# Tuning an antibody Fv against an archaeal winged helix protein

An aspartate on one of the target's helices sat where both antibody chains met, taking a hydrogen bond from each. The target was a winged helix DNA-binding domain-containing protein from Candidatus Marsarchaeota group 2. Nobody measured binding here; every structure and outcome came from a predictive model.

Target sequence: MSERVKIRLYILLTLYVYRELSFMGIYKILNGRFKLTKGRLDYHLKQLCQEGLLTYRKSFPFLDGSRVKYRITQKGIDEITEIRNMIEVHIGDFDNEH

Starting Fv: VH: QVQLQESGAEVMKPGASVKISCKATGYTFTGYIMEWVKQRPGHGLEWIGEINPLLGRTYYNEKFKGKATFTADTSSNTAYMQLSSLTSEDSAVYYCARSYAGMNYWGQGTTLTVSS VL: DIELTQSPATLSVTPGDSVSLSCRASQSINDQLHWYQQKSHESPRLLIKYASTLASGIPSRFSGSGSGTDFTLSINSVETEDFGMYFCQQTLEFPLTFGGGTKLEIK

The predicted pose of the binder on its target:
Amino acid sequence: MSERVKIRLYILLTLYVYRELSFMGIYKILNGRFKLTKGRLDYHLKQLCQEGLLTYRKSFPFLDGSRVKYRITQKGIDEITEIRNMIEVHIGDFDNEH
Amino acid sequence: QVQLQESGAEVMKPGASVKISCKATGYTFTGYIMEWVKQRPGHGLEWIGEINPLLGRTYYNEKFKGKATFTADTSSNTAYMQLSSLTSEDSAVYYCARSYAGMNYWGQGTTLTVSS
Amino acid sequence: DIELTQSPATLSVTPGDSVSLSCRASQSINDQLHWYQQKSHESPRLLIKYASTLASGIPSRFSGSGSGTDFTLSINSVETEDFGMYFCQQTLEFPLTFGGGTKLEIK
């Protein structure tokens, strides 16, 4: 599994668990597990939002325009579900053959 | 074939609690999100929230926080919703539904009547 | 919360007519819009997922279109079994929300 795929999955799982996190909140959680620059994290978050797996909101009031919070969408949760189901099916197929 | 079987109709007094069950068959229960939906005449469909049966992870509509509590029993493939402190506003049909790219399978509905 | 506004509230037609039902979102929801049918005394049934994909077992006379804020459910040549309620639903943001519904009834 490529590192890109692992980073994307870990972002989805993190936001599934925490519901909502700022950029720096996500960065702190991922930083110890992956050698990930802030630029690379920003790229992944933008891609996930473009694909509809994440959404974001700016904090209210608008005096602090740097307060962006990310959230997982139901489509993002469906992606986690699909990956898990693929693993279960493959394990089941192996057991039946052996 | 996927089937969701809900518990039978309930008649309850105000202030009581009720627990509605949703038994899943025909698919891997822990592999899919379970949704809960309320339908009152004239109020359409309202999303109550959802549970991941594998993780126990829940999301509630803020409107129903403190009213609804979800659990799942993976040994019996059954999801539960408890409604507390019942009022006449809780009288409705309640559905469970399996979620994957929309609510693709629905229970038959549980009618709850709350009356003095 | 994302509000979904369905129009018309009621649509009266004769079997064989072709119809379009509208769902409008209060903000862009990309393609994360689903359509359900509910006949009298029945549970809702998924018709269209992700704006335009036909759900399993649904007749091809049903189709969906749109993205962003404006969505349409089309029924080509309405059959007597199609009368009932139609709801749209968004899944982009929690809380998940439904439109108020369109009643399709016989003229």

Numbering runs sequentially along each chain, with no antibody scheme, and binder residues are marked heavy or light.

That aspartate, target D78, bonded to light Y50 and the backbone of heavy A101. Its helix also presented target Q74, K75, T81 and N85, while heavy CDR-H2 covered a second patch around target Y16 and R19. Each variant was built on the best design so far, the incumbent, and compared with it.

## Heavy CDR-H3 and CDR-H2

The first variant changed S to N at heavy position 99, and tied with the starting design in silico. Asparagine packed against target Q74, which serine had only grazed. However, light T91 stopped packing there and heavy Y100 lost its hydrogen bond to target E82, perhaps cancelling the gain. Serine stayed.

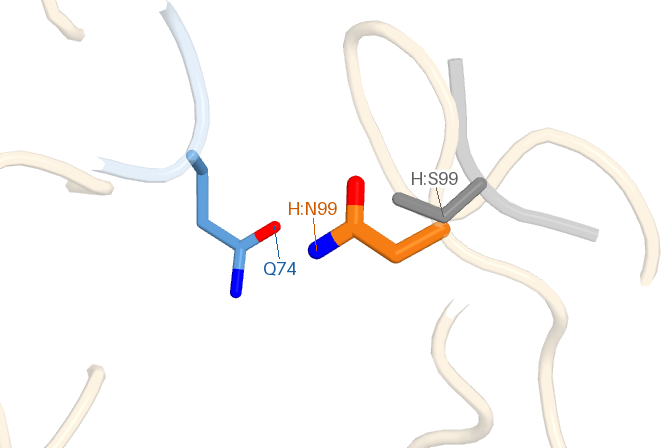
S to N at heavy position 99 beside target Q74, with the old side chain gray, the new one orange and the target blue. Each close-up shows one of several predicted models, with close polar atoms joined by dashes; the description keeps to bonds found in a majority of the models.

R to Q at heavy position 57 outperformed the start in silico and became the incumbent. Arginine had lain against target Y16 and V17 and bonded to both backbones, whereas glutamine kept only the V17 bond. The contacts did not explain the gain, though removing a positive charge near target R19 may have helped.

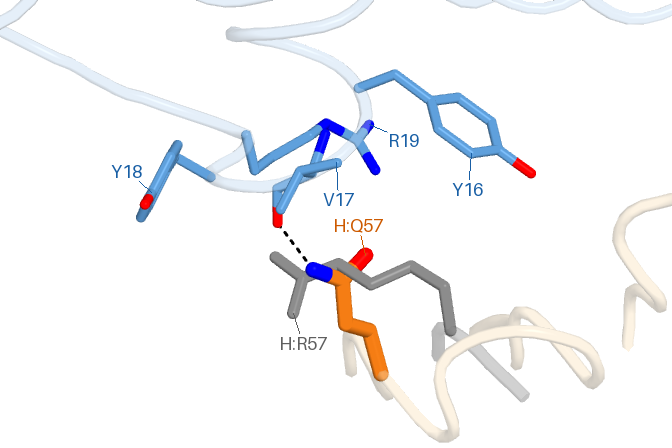
R to Q at heavy position 57, with target Y16, V17 and R19.

## The aromatics along the D78 helix

One variant combined Y to R at heavy position 32, Y to I at light position 50 and F to L at light position 94. By the model, it was far less likely to bind, and was dropped. Heavy Y32 had engaged target T81 and N85, light Y50 target K75 and D78, and light F94 target R19. No reliable pose emerged to show which loss mattered.

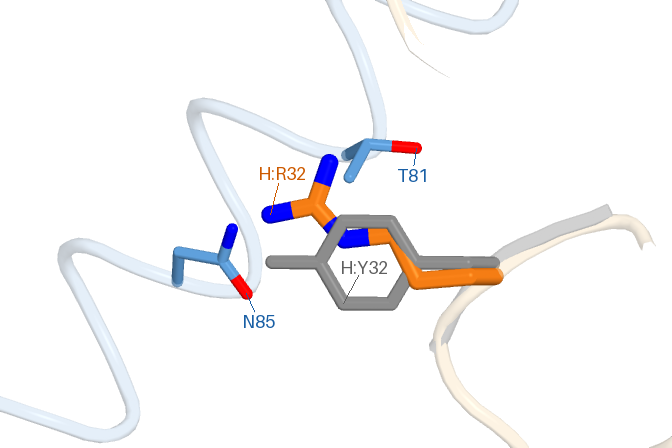
Y to R at heavy position 32, overlaid on the earlier pose near target T81 and N85.

Next came N to Q at heavy position 52, Y to H at heavy position 100 and L to Q at light position 92, which together underperformed badly in silico. In the incumbent, heavy N52 hydrogen-bonded to target Y16, heavy Y100 rested on target D78 and T81, and light L92 made little contact. The model could not place this variant confidently, leaving the cause unresolved.

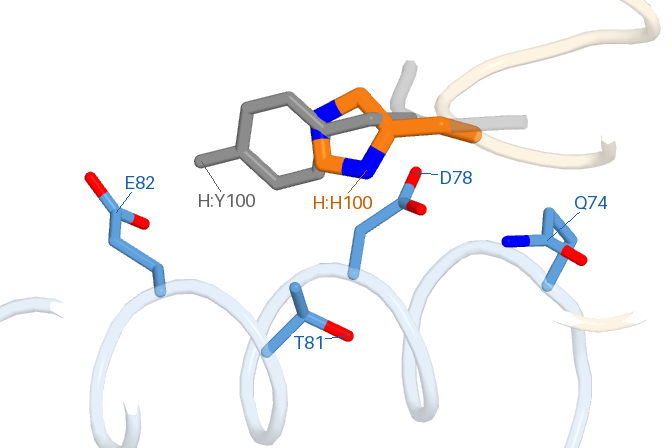
Y to H at heavy position 100, with target Q74, D78, T81 and E82.

Y to F at heavy position 100, alone, made no appreciable difference in silico and was not kept. Phenylalanine still covered target D78 and T81 and also reached E82, suggesting that the hydroxyl was dispensable.

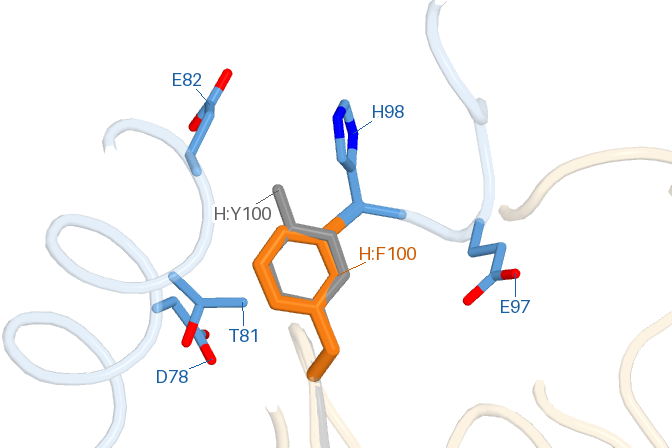
Y to F at heavy position 100, with target residues including D78, T81 and E82.

Pairing that edit with Y to D at light position 50 made binding much less likely, by the model, and gave no trustworthy pose. Since the phenylalanine alone had been harmless, suspicion fell on the aspartate. It removed a ring from target K75 and would have put a negative charge beside target D78.

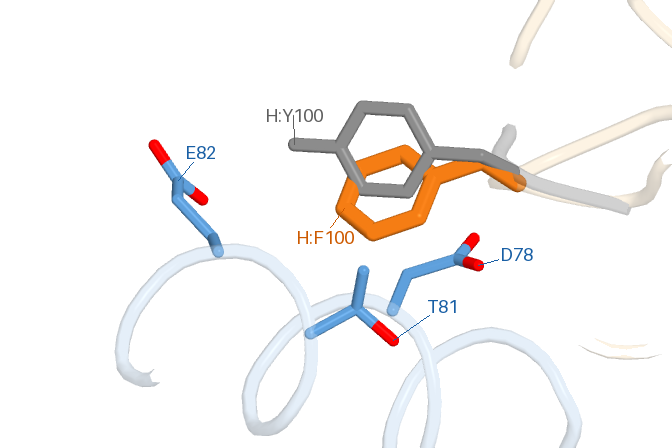
Y to F at heavy position 100, overlaid on the earlier pose near target D78, T81 and E82.

## CDR-H1 and CDR-L1 at the rim

With G to P at heavy position 31, the design was about as likely to bind, by the model, so glycine remained. Where glycine had made only glancing contact, proline leaned on target R84 and formed a backbone hydrogen bond to target T81. The extra contacts brought no evident benefit.

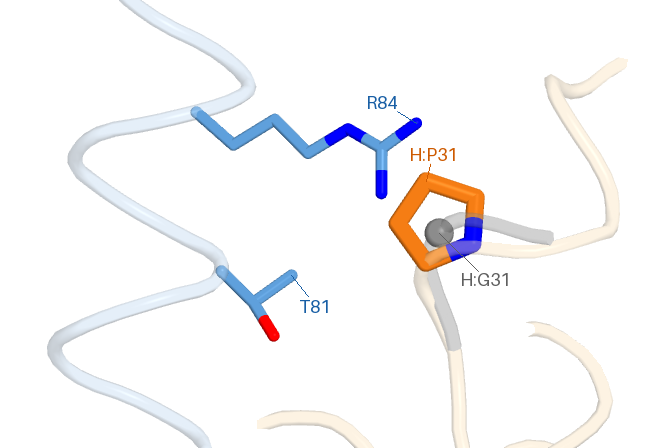
G to P at heavy position 31, with target T81 and R84.

Y to F at heavy position 100 was then paired with N to Q at light position 30. This variant outperformed the incumbent in silico, and both edits were carried forward. The ring packed as it had alone. Light N30 had merely brushed target Q50 and G52, but glutamine, one methylene longer, bonded to the backbones of target C49 and G52. Given phenylalanine's earlier tie, that reach probably made the difference, alone or with the ring.

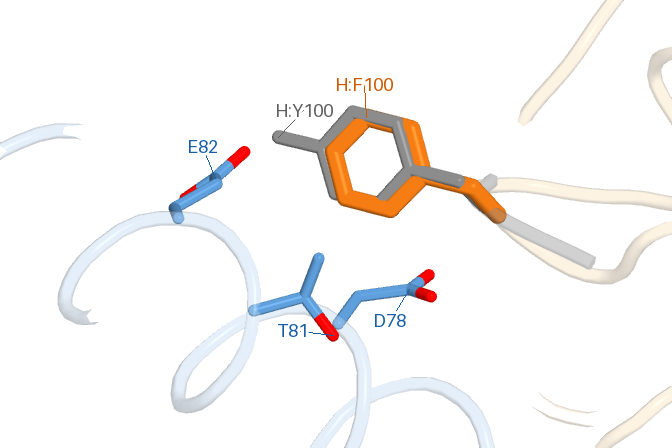
Y to F at heavy position 100 beside target D78, T81 and E82.

Q to W at light position 32 underperformed severely in silico. Glutamine had bonded to the target G52 backbone while lying against target K75. The variant's placement was too uncertain to read, but a bulky indole plausibly fitted that polar niche poorly.

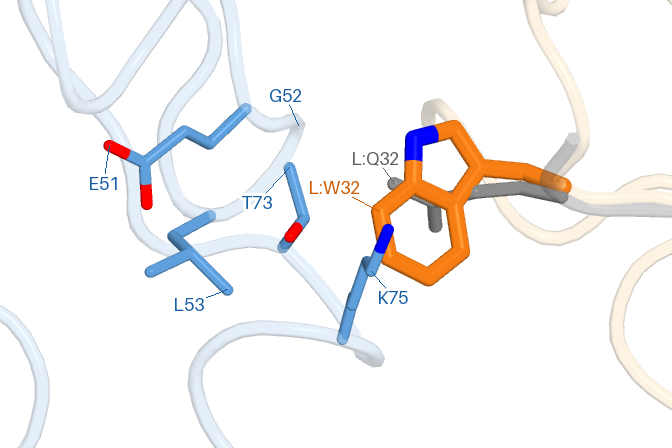
Q to W at light position 32, overlaid on the earlier pose near target G52, T73 and K75.

## Around target K75 and Y16

Another variant carried L to F at heavy position 55, D to Y at light position 31 and E to L at light position 93. The model rated it far less likely to bind and settled on no dependable complex. Heavy L55 had packed against target Y16, light D31 had formed a salt bridge with target K75, and light E93 had skimmed target T55. Losing the bridge was one possible cause, but nothing isolated it.

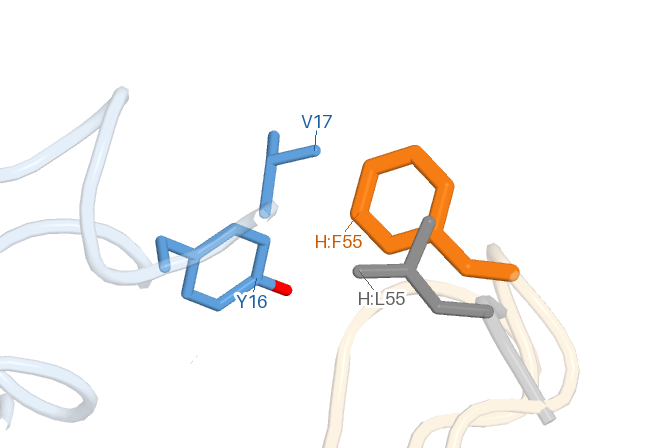
L to F at heavy position 55, with target Y16 and V17.

Y to T at light position 50 underperformed in silico. Threonine made no lasting contact, giving up tyrosine's packing on target K75 and its bond to target D78. The light D31 salt bridge and the heavy Q57 hydrogen bond also vanished, and new packing elsewhere apparently did not compensate. Threonine was probably too short.

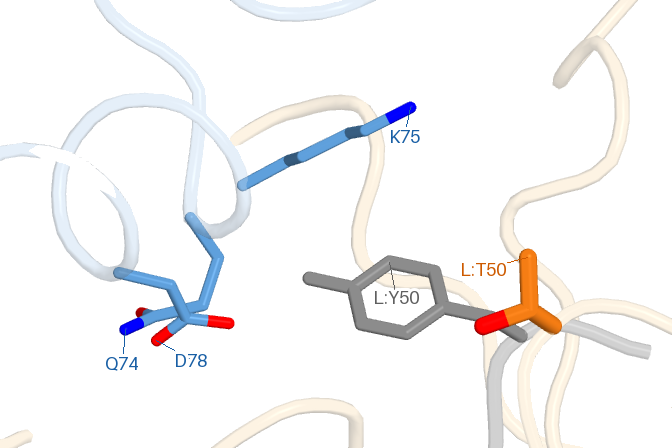
Y to T at light position 50, with target Q74, K75 and D78.

G to R at heavy position 56, Q back to R at heavy position 57 and F to L at light position 94 came out level in silico, leaving the incumbent in place. Heavy R56, like glycine, found no steady partner, heavy R57 kept the bond to target V17, and light L94 nearly lost touch with target R19. Glutamine's earlier advantage may have depended on context or been offset here.

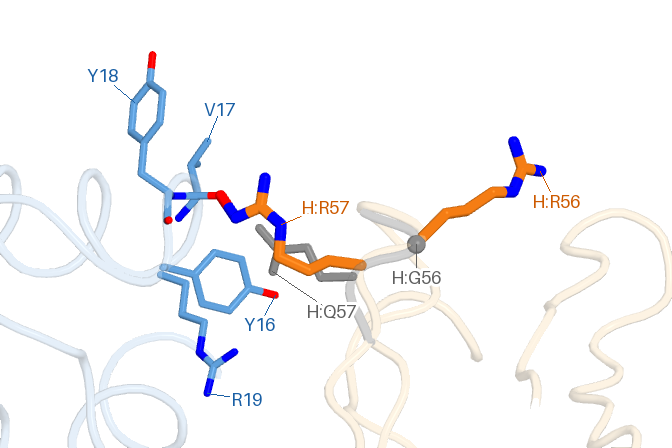
G to R at heavy position 56 and Q to R at heavy position 57, with target Y16, V17 and R19.

## The helix from Q74 to E88

Combining G to K at heavy position 31 with F to N at heavy position 100 left predicted binding essentially unchanged, and neither edit was kept. Lysine packed against target R84, bonded to N85 and formed a salt bridge with E88, while asparagine surrendered nearly all the ring's packing. A gain may have balanced a loss.

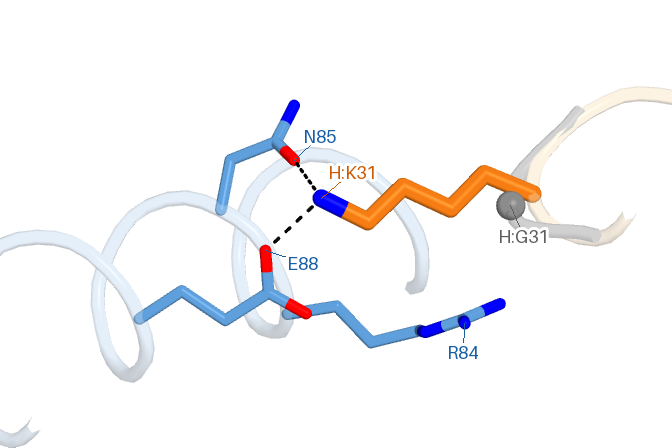
G to K at heavy position 31, with target R84, N85 and E88.

Y to R at heavy position 32 plus T to Y at light position 91 matched the incumbent in silico without replacing it. Arginine exchanged tyrosine's contacts for a hydrogen bond to target T81 and a salt bridge with E82. Light Y91 stayed against target Q74 and added a bond to D78, though heavy S99 lost its bond to target Q74. Heavy R32 and light L94 had now each been tolerated in other combinations, pointing to light I50 as the likeliest problem when all three came together.

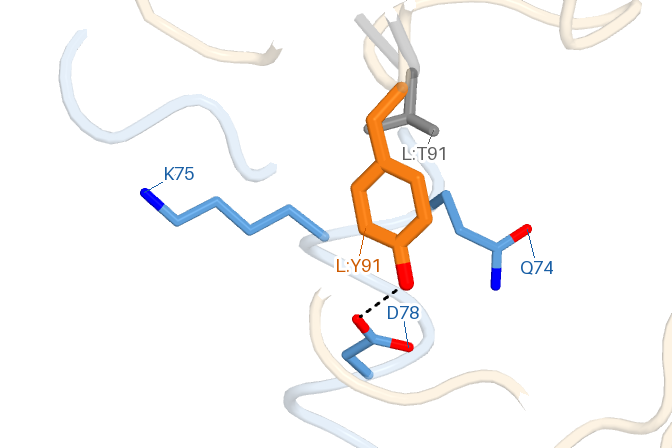
T to Y at light position 91, with target Q74, K75 and D78.

## Around target G52, R19 and R71

E to L at heavy position 50 with Q to K at light position 30 was less likely to bind, by the model. Leucine lost glutamate's salt bridge to target R19 and hydrogen bond to target Q74, and lysine lost the bonds to the target C49 and G52 backbones. Either loss could have outweighed a new salt bridge between light E93 and target R57.

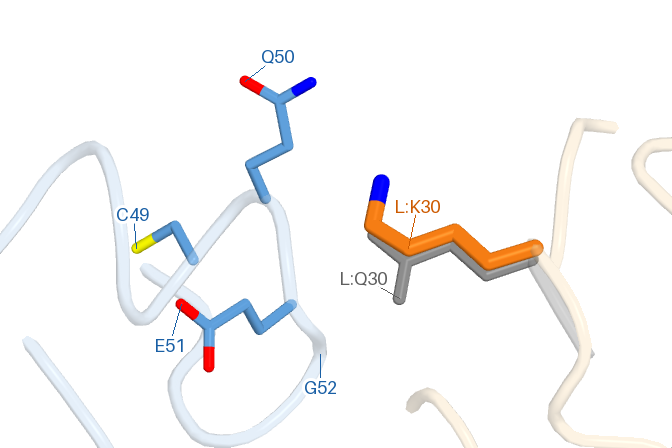
Q to K at light position 30, with target C49, Q50 and G52.

L to P at light position 92 was a draw in silico, so leucine stayed. Leucine had scarcely met target T55 and T73. The proline's backbone bonded to target R71 and neighbouring light E93 engaged target T55, yet these additions made no clear difference.

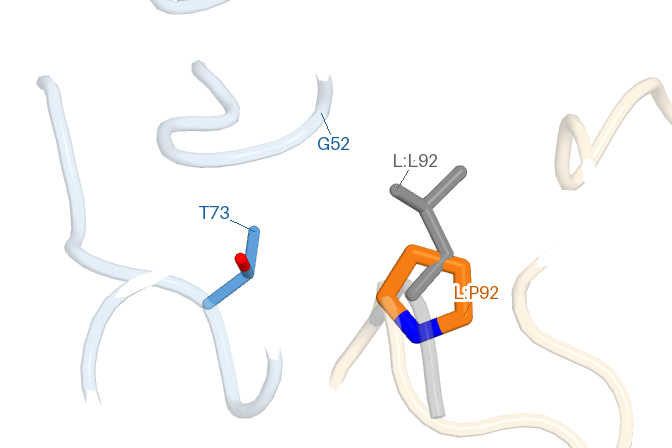
L to P at light position 92, with target G52 and T73.

G to Y at heavy position 31, Y to D at heavy position 59 and L to Y at light position 96 together outperformed the incumbent in silico and were all retained. Heavy Y31 filled out glycine's faint contact, lying across target R84 and E88 and bonding to E88. Heavy D59 replaced packing on target R19 with salt bridges to R19 and R71, while light Y96, like leucine, only grazed target Q74. The backbones of heavy T58 and G102 also gained bonds to target R19 and Q74, respectively. The contacts suggested the heavy edits mattered most, but none was tested alone.

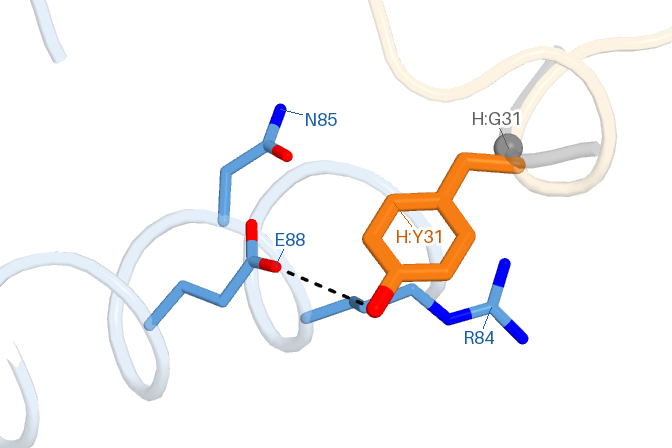
G to Y at heavy position 31, with target R84, N85 and E88.

## The whole interface

That variant was the best overall and, by the model, far more likely to bind than the start, although its interface was predicted with only moderate confidence. It carried heavy Y31, Q57, D59 and F100 and light Q30 and Y96.

Final Fv: VH: QVQLQESGAEVMKPGASVKISCKATGYTFTYYIMEWVKQRPGHGLEWIGEINPLLGQTDYNEKFKGKATFTADTSSNTAYMQLSSLTSEDSAVYYCARSFAGMNYWGQGTTLTVSS VL: DIELTQSPATLSVTPGDSVSLSCRASQSIQDQLHWYQQKSHESPRLLIKYASTLASGIPSRFSGSGSGTDFTLSINSVETEDFGMYFCQQTLEFPYTFGGGTKLEIK

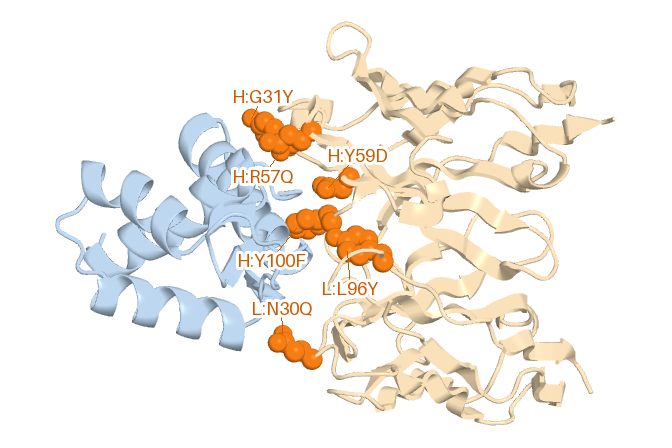
The final complex, with the target pale blue, the binder pale orange and side chains that differ from the start as orange spheres.

The predictions most clearly favored keeping tyrosine at light 50, spanning target K75 and D78, and glutamine at light 32, against the target G52 backbone. More tentatively, they favored aromatics at heavy 31, 32 and 100 along the helix, and acids at light 31 and heavy 50 and 59 facing the target's basic residues. Heavy N52 and L55 held target Y16. Glutamine suited heavy 57 and light 30, although the latter's bonds were not among the final design's main contacts.

What the predictions disfavored was shrinking light 50, putting tryptophan at light 32, and combinations that stripped out existing salt bridges. Added contacts alone often left predicted binding where it was.